# Reshaping a nanobody interface with a RelE/ParE toxin

The target is a type II toxin-antitoxin system RelE/ParE family toxin from *Roseospira navarrensis*.

Target sequence: MRGRGRSRRSPVAESALRWASPALKALKAMPNPVRETVSFALVQARMGLTHLKAKPMKGLGPGVFEVALTHKGDAYRLIYTTRVEGVVFVAHCFVKKSTSGIKTPKHIIDAAEQRLKNF

Starting nanobody, numbered sequentially: QVQLVESGGGSVQAGGSLRLSCAASGSSFNFYLMGWYRQAPGKQRELVAAIIPSEYILYADFVKGRFTISRDNAKNTVYLQMNSLKPEDTAVYYCKAELDSDPWFNSKDPYWGQGTQVTVSS

Here is the predicted structure of the unmutated complex.
Amino acid sequence: MRGRGRSRRSPVAESALRWASPALKALKAMPNPVRETVSFALVQARMGLTHLKAKPMKGLGPGVFEVALTHKGDAYRLIYTTRVEGVVFVAHCFVKKSTSGIKTPKHIIDAAEQRLKNF
Amino acid sequence: QVQLVESGGGSVQAGGSLRLSCAASGSSFNFYLMGWYRQAPGKQRELVAAIIPSEYILYADFVKGRFTISRDNAKNTVYLQMNSLKPEDTAVYYCKAELDSDPWFNSKDPYWGQGTQVTVSS
Repeated sequence: MRGRGRSRRSPVAESALRWASPALKALKAMPNPVRETVSFALVQARMGLTHLKAKPMKGLGPGVFEVALTHKGDAYRLIYTTRVEGVVFVAHCFVKKSTSGIKTPKHIIDAAEQRLKNF
Repeated sequence: QVQLVESGGGSVQAGGSLRLSCAASGSSFNFYLMGWYRQAPGKQRELVAAIIPSEYILYADFVKGRFTISRDNAKNTVYLQMNSLKPEDTAVYYCKAELDSDPWFNSKDPYWGQGTQVTVSS
């Protein structure tokens, strides 16, 4: 039995939630249904679980995830990490208008990478 | 102030069942998250099950379909039906409740019960 679930080990109670300031600002501007889904995904992350729409991000190192949502034709993305024990850090939250389905743009990846280094 | 009171713990043989209850007393509150955690001696407290509005439910992997969480919002009460109990389920079980939450707050001012002992013997 070598395969292990993708969730990290459960911490004592749950992880603390922290935000890059621009990511929090972006989330506050999103439609309520998007915010509700993000809230549920983050509750799961705080408890050491992984939402079905959260996938590991290639190129940003272990423990980094992207949640992808669609609402009224727009693609919404949330990038967070669990690499620090006891912390869920949200590095980026953004919308892609009407051109959804394409890989996350490089400038978004670079911004997330800088925030992941400095939190 | 709000006080959470657990009941239903006790001793059972392996394979048995217990039903835990946790009722909030005091002022009326709209709890966003209600749930159960457990702590065995020498181990960290761990999630067992949690329920949030709209019947979204989370279970820890070790539950494996053996436990069922439910809530009665009118009574501010959460339940844990525990079936097919195993010796490794032996722990103090704590009830937890959090008020309405916002995805951008770090702390939810959680309320915890005093805990109820569950002992499962071989």

All structures and binding changes here are computed predictions, not measurements.

## CDR1 and CDR3 on the target's helices

The first variant combines L33->A, Y59->E and P103->A. L33 rests against target V43, P103 grazes target L17 and S39, and Y59 has no steady partner. In simulations, this variant is predicted to bind less favorably than the starting design, which remains the template for further substitutions. No reliable pose emerges. Shortening L33 may remove useful hydrophobic contact, though the other substitutions could also be responsible.

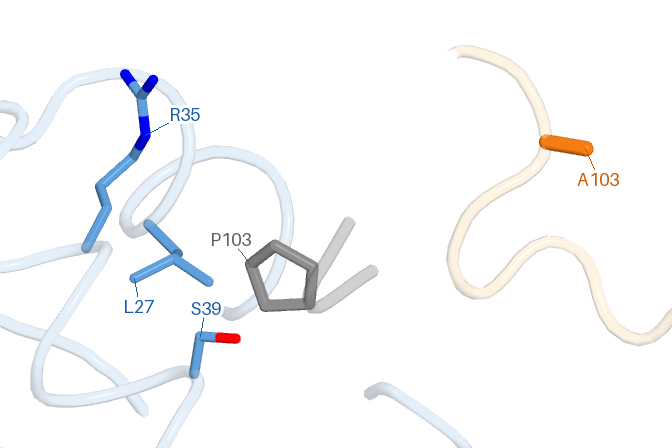
P103->A near target L27, R35 and S39, with the old side chain gray, the new one orange and target residues blue. Each close-up shows one of several predicted models, with close polar atoms joined by dashes; the text goes by what most predictions agree on, which may be fewer bonds.

Next come E98->I, W104->L and K108->E. E98 forms a salt bridge with target R46 while lying near the like-charged target E14, W104 lies against target L24 and K28, and K108 is unengaged. The variant's predicted affinity comes out behind the template's, again without a dependable pose. Losing both a charge pair and a broad aromatic surface is a plausible cause.

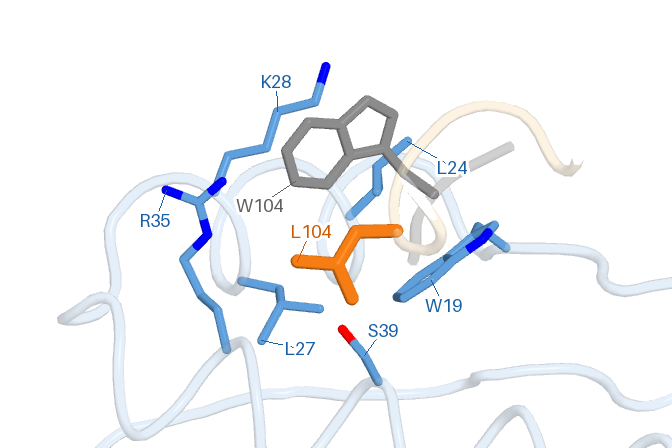
W104->L among target W19, L24, L27, K28, R35 and S39.

## CDR2 around target F40

Of the residues replaced in P53->N, Y56->F and D102->E, only Y56 has a steady contact, with target F40. These substitutions are predicted to boost affinity, and all three enter the template. F56 spreads across target E36, T37 and F40, N53 brushes target E36, and E102 makes a salt bridge with target K28. Dropping the hydroxyl may let the ring settle against the helix, while glutamate reaches farther than aspartate.

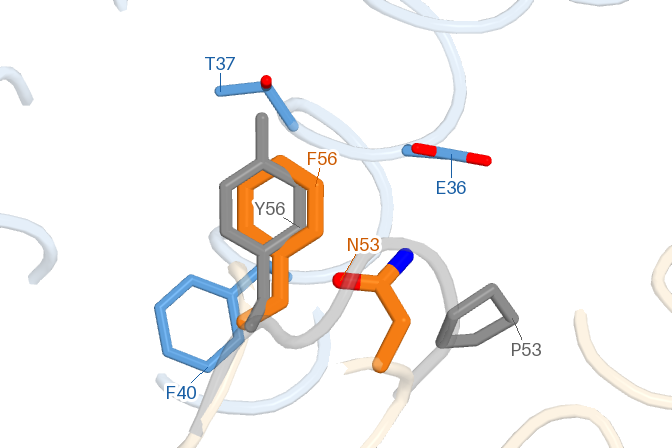
Y56->F and P53->N beside target E36, T37 and F40.

F56->S removes that ring, accompanied by S107->N and D109->E at positions without steady contacts. Should these be adopted, the target is expected to be held about equally tightly, so the template is unchanged. The binder shifts, with S56 retaining only target F40 and E109 pairing with target R9. The new salt bridge may offset the lost packing.

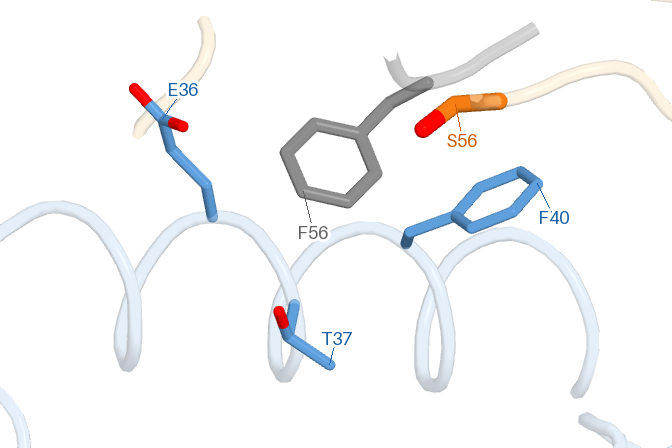
F56->S beside target E36, T37 and F40.

L58->I alters a residue touching target F40, Q44 and L49, while K108->E and P110->Y alter unengaged CDR3 residues. This variant shows improved predicted binding and becomes the template. I58 keeps target F40 and Q44, but the gains lie at the target's N-terminus. Y110 makes a backbone hydrogen bond with target G3, D109 pairs with target R2 and R4, and Y111 meets target R2. Replacing lysine with glutamate plausibly suits this arginine-rich tail, although E108 only skims it.

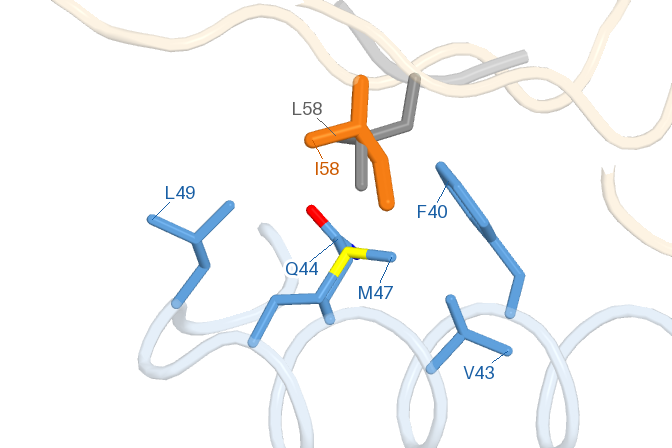
L58->I among target F40, V43, Q44, M47 and L49.

The next variant carries I52->V, I57->K and S107->T. I52 sits against target F40, I57 just reaches it, and S107 grazes target R46. With these substitutions, the modelled complex seems much more loosely bound, and the template stands. V52 touches target F40 and V43, but K57 and T107 find no partner. In the shifted pose, L33 leaves target V43, F56 leaves target E36, and D109 loses target R4. The cost may lie in this wider rearrangement.

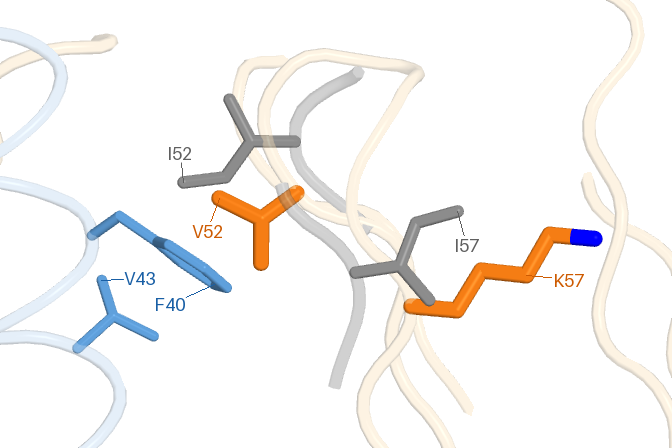
I52->V and I57->K near target F40 and V43.

## The target's strand, helix face and N-terminal tail

F105->P, N106->I and Y110->D replace residues that contact target L17, R6 and G3, respectively. In simulations, this variant is predicted to bind far less favorably than the template and is set aside. The binder moves, and although I106 meets target W19, P105 only brushes the target and D110 has no partner. The salt bridges from D109 also vanish, suggesting that the tail is released without adequate compensation.

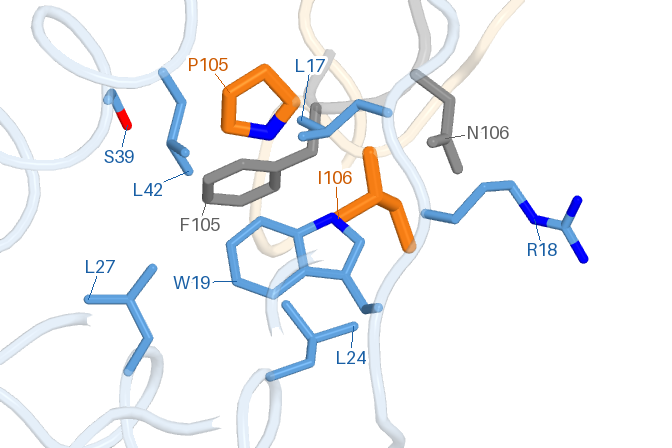
F105->P and N106->I near target L17, R18, W19 and S39.

I57->D, I58->V and N106->R change a light contact with target F40, packing against target F40 and Q44, and a contact with target R6, respectively. Predicted affinity comes out far behind the template's. D57 and R106 are unengaged, V58 only grazes target Q44, and the displaced binder loses framework contacts with target P11 and V12. Valine may be too short here, and arginine may be unwelcome near the basic tail.

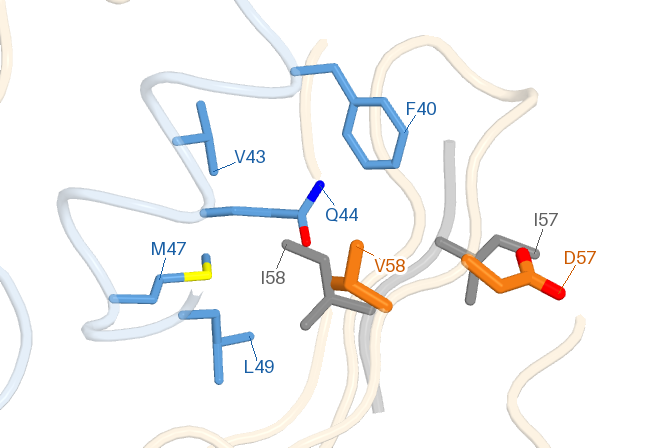
I58->V and I57->D near target F40, V43, Q44, M47 and L49.

D109->T, Y110->D and Y111->F all alter the grip on the tail, where D109 pairs with target R2 and R4, Y110 binds target G3, and Y111 touches target R2. Together they are predicted to compromise affinity and are not kept. Those contacts disappear as the pose shifts, and D110 ends up near target E14. Lost attraction and added repulsion probably both contribute.

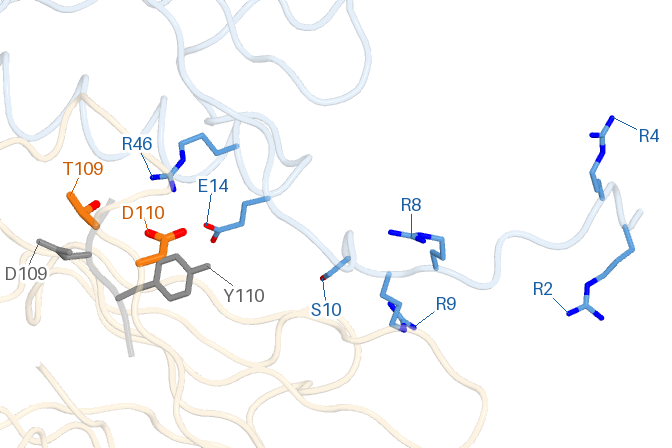
Y110->D and D109->T with target R2, R4, R9 and E14.

## Aromatic residues across the interface

F56->I, F105->A and Y111->H replace rings lying against target E36 and F40, target L17, and target R2, respectively. Should these be adopted, the target is expected to be held far more weakly, so the template stays. No reliable pose is available to explain why. F56->S was tolerated in an earlier combination, so losing that ring is not a sufficient explanation.

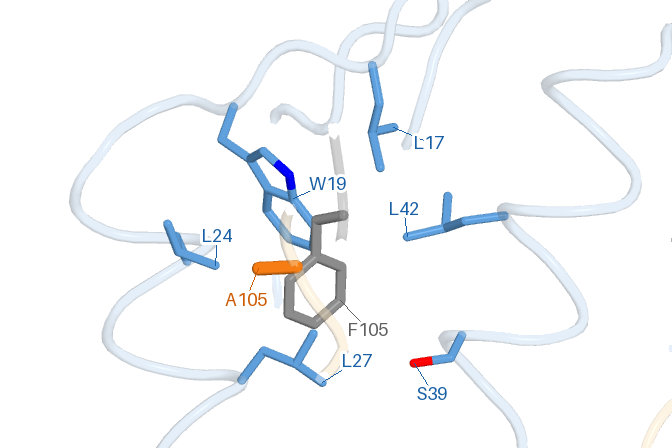
F105->A near target L17, W19, L24, L27, S39 and L42.

Another variant combines Y32->D, F56->Y, E108->Y and Y110->P. Y32 lightly touches target S39, F40 and V43, F56 covers target E36 and F40, E108 skims the tail, and Y110 bonds to target G3. The variant shows greatly reduced computed binding, has no dependable pose and is dropped. Aspartate may be ill suited to the largely hydrophobic patch, and proline lacks a backbone NH to donate a hydrogen bond.

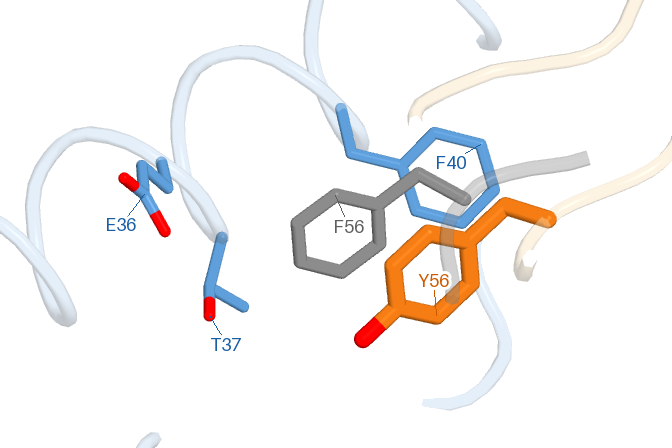
F56->Y beside target E36, T37 and F40.

Y32->F comes with P103->R, F105->G and S107->T. Besides Y32's light contacts, F105 rests on target L17 and S107 grazes target R46, while P103 has no steady partner. With these substitutions, the modelled complex seems more tightly bound, and all four join the template. In a shifted pose, F32 sits against target S39 and V43, while R103 forms a salt bridge with target E36 and a hydrogen bond with target S39. G105 and T107 only brush the target's strand. The bonds from D109 and Y110 to the tail are lost, so a better fit to the helix apparently outweighs them, perhaps aided by glycine's flexibility.

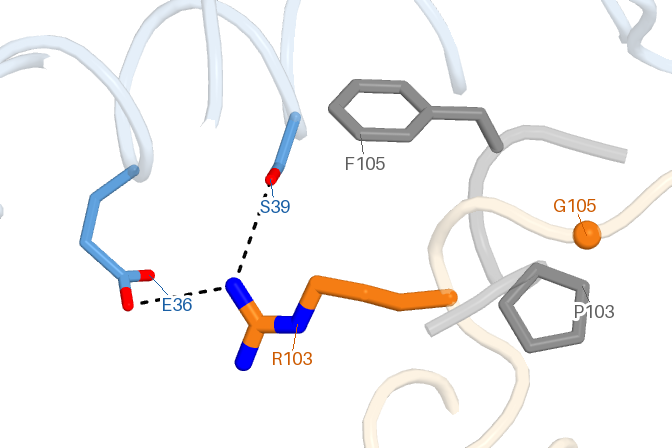
F105->G and P103->R with target E36 and S39.

## The CDR2 edge and CDR3 beside target W19

N53->Y, I58->V and N106->K replace a residue brushing target E36, one lying against target F40 and Q44, and one without a partner. In simulations, this variant is predicted to bind far less favorably than the template, which is retained. Y53 packs against target E36, but V58 loses target Q44 and K106 stays unengaged. As the binder shifts, W104 loses its backbone hydrogen bond to target W19. Both variants containing V58 fare poorly, though neither isolates it.

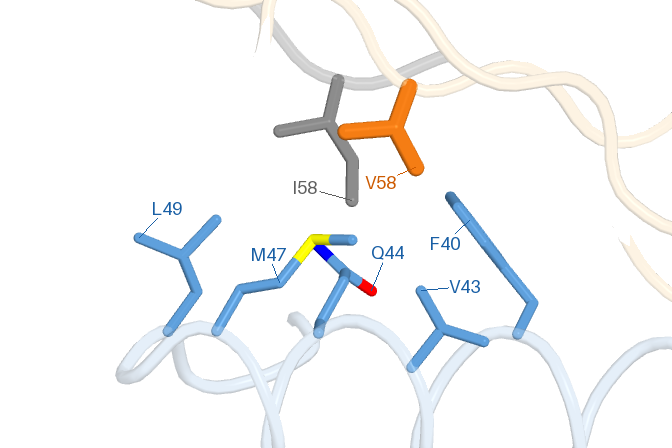
I58->V among target F40, V43, Q44, M47 and L49.

N106->D and D109->S alter residues that now have no steady contacts, while Y110->S removes a ring resting on target S10. Predicted affinity comes out behind, so the template is unchanged. In the altered pose, D106 and its neighbors gain bonds along target L17, R18 and W19. However, W104 loses its bond to target W19, and framework Y37 no longer packs against target V12 and E14. The new bonds seem not to repay these losses.

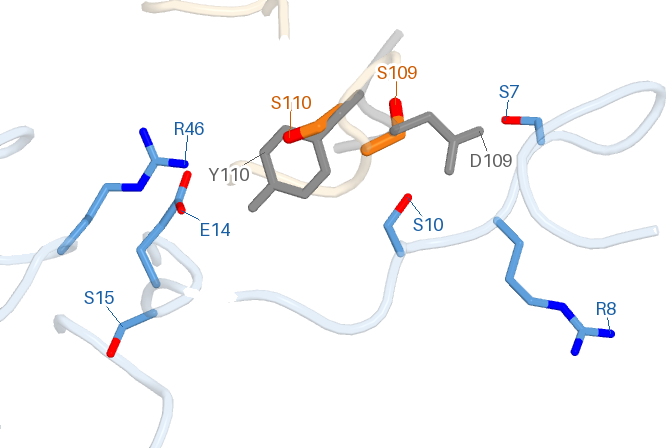
Y110->S and D109->S near target R8, S10, E14 and R46.

I57->L, R103->M, N106->D and Y110->I affect a light contact with target F40, the bonds to target E36 and S39, an unengaged position, and the contact with target S10, respectively. They are predicted to compromise affinity severely and are not adopted. L57 still grazes target F40, but the other three have no steady partner, and in the shifted pose W104 loses its bond to target W19 and its packing on target R35. Methionine cannot reproduce arginine's salt bridge, a likely part of the cost.

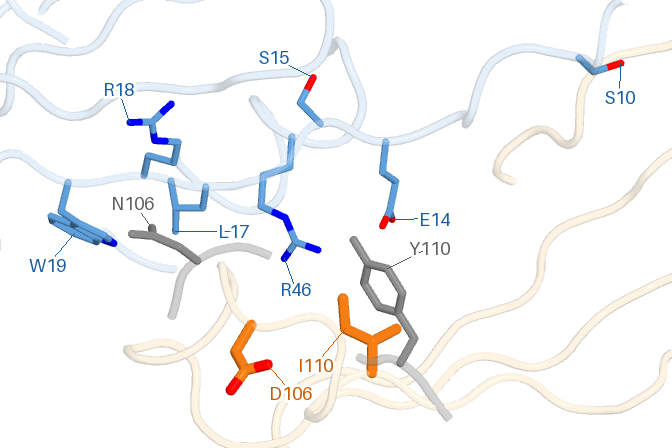
Y110->I and N106->D near target S10, E14, L17, R18 and W19.

## What the predictions favor

The best design carries Y32->F, P53->N, Y56->F, L58->I, D102->E, P103->R, F105->G, S107->T, K108->E and P110->Y. It has a confidently modelled interface and is predicted to bind far better than the starting nanobody.

Final sequence: QVQLVESGGGSVQAGGSLRLSCAASGSSFNFFLMGWYRQAPGKQRELVAAIINSEFIIYADFVKGRFTISRDNAKNTVYLQMNSLKPEDTAVYYCKAELDSERWGNTEDYYWGQGTQVTVSS

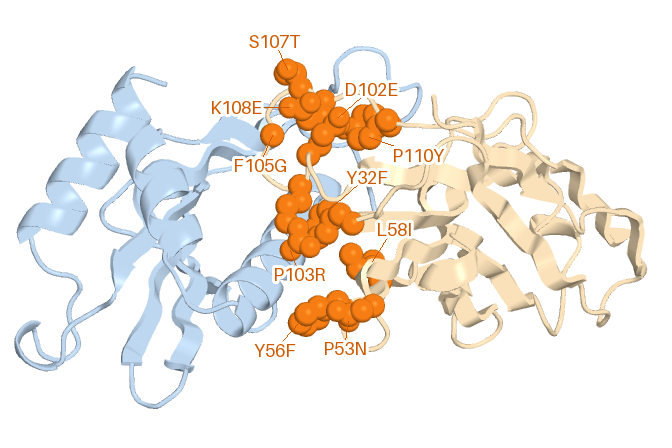
The whole final complex, with the target pale blue, the binder pale orange and side chains that differ from the start as orange spheres.

The predictions favor hydrophobic cover for the target helix bearing F40 and V43, supplied by binder F32, L33, I52, F56 and I58, with binder L47 on target M47. In CDR3, they favor a long, positive side chain at 103 for target E36 and S39. A large aromatic at 104 spans target W19, L24, L27 and R35, while its backbone bonds to target W19.

Binder K96 and E98 provide opposite charges for target E14 and R46, respectively. Framework Y37, R45 and W112 cover the stretch around target P11 and V12, with binder Y110 on target S10. Salt bridges to the target's tail appear dispensable when the helix is well engaged.

The predictions discourage shrinking binder L33, I52, I58 or W104, putting charge at 32 or 57, removing the charge at 98 or 103, and replacing Y110. Every substitution was tested in combination, so these preferences remain inferences about individual positions.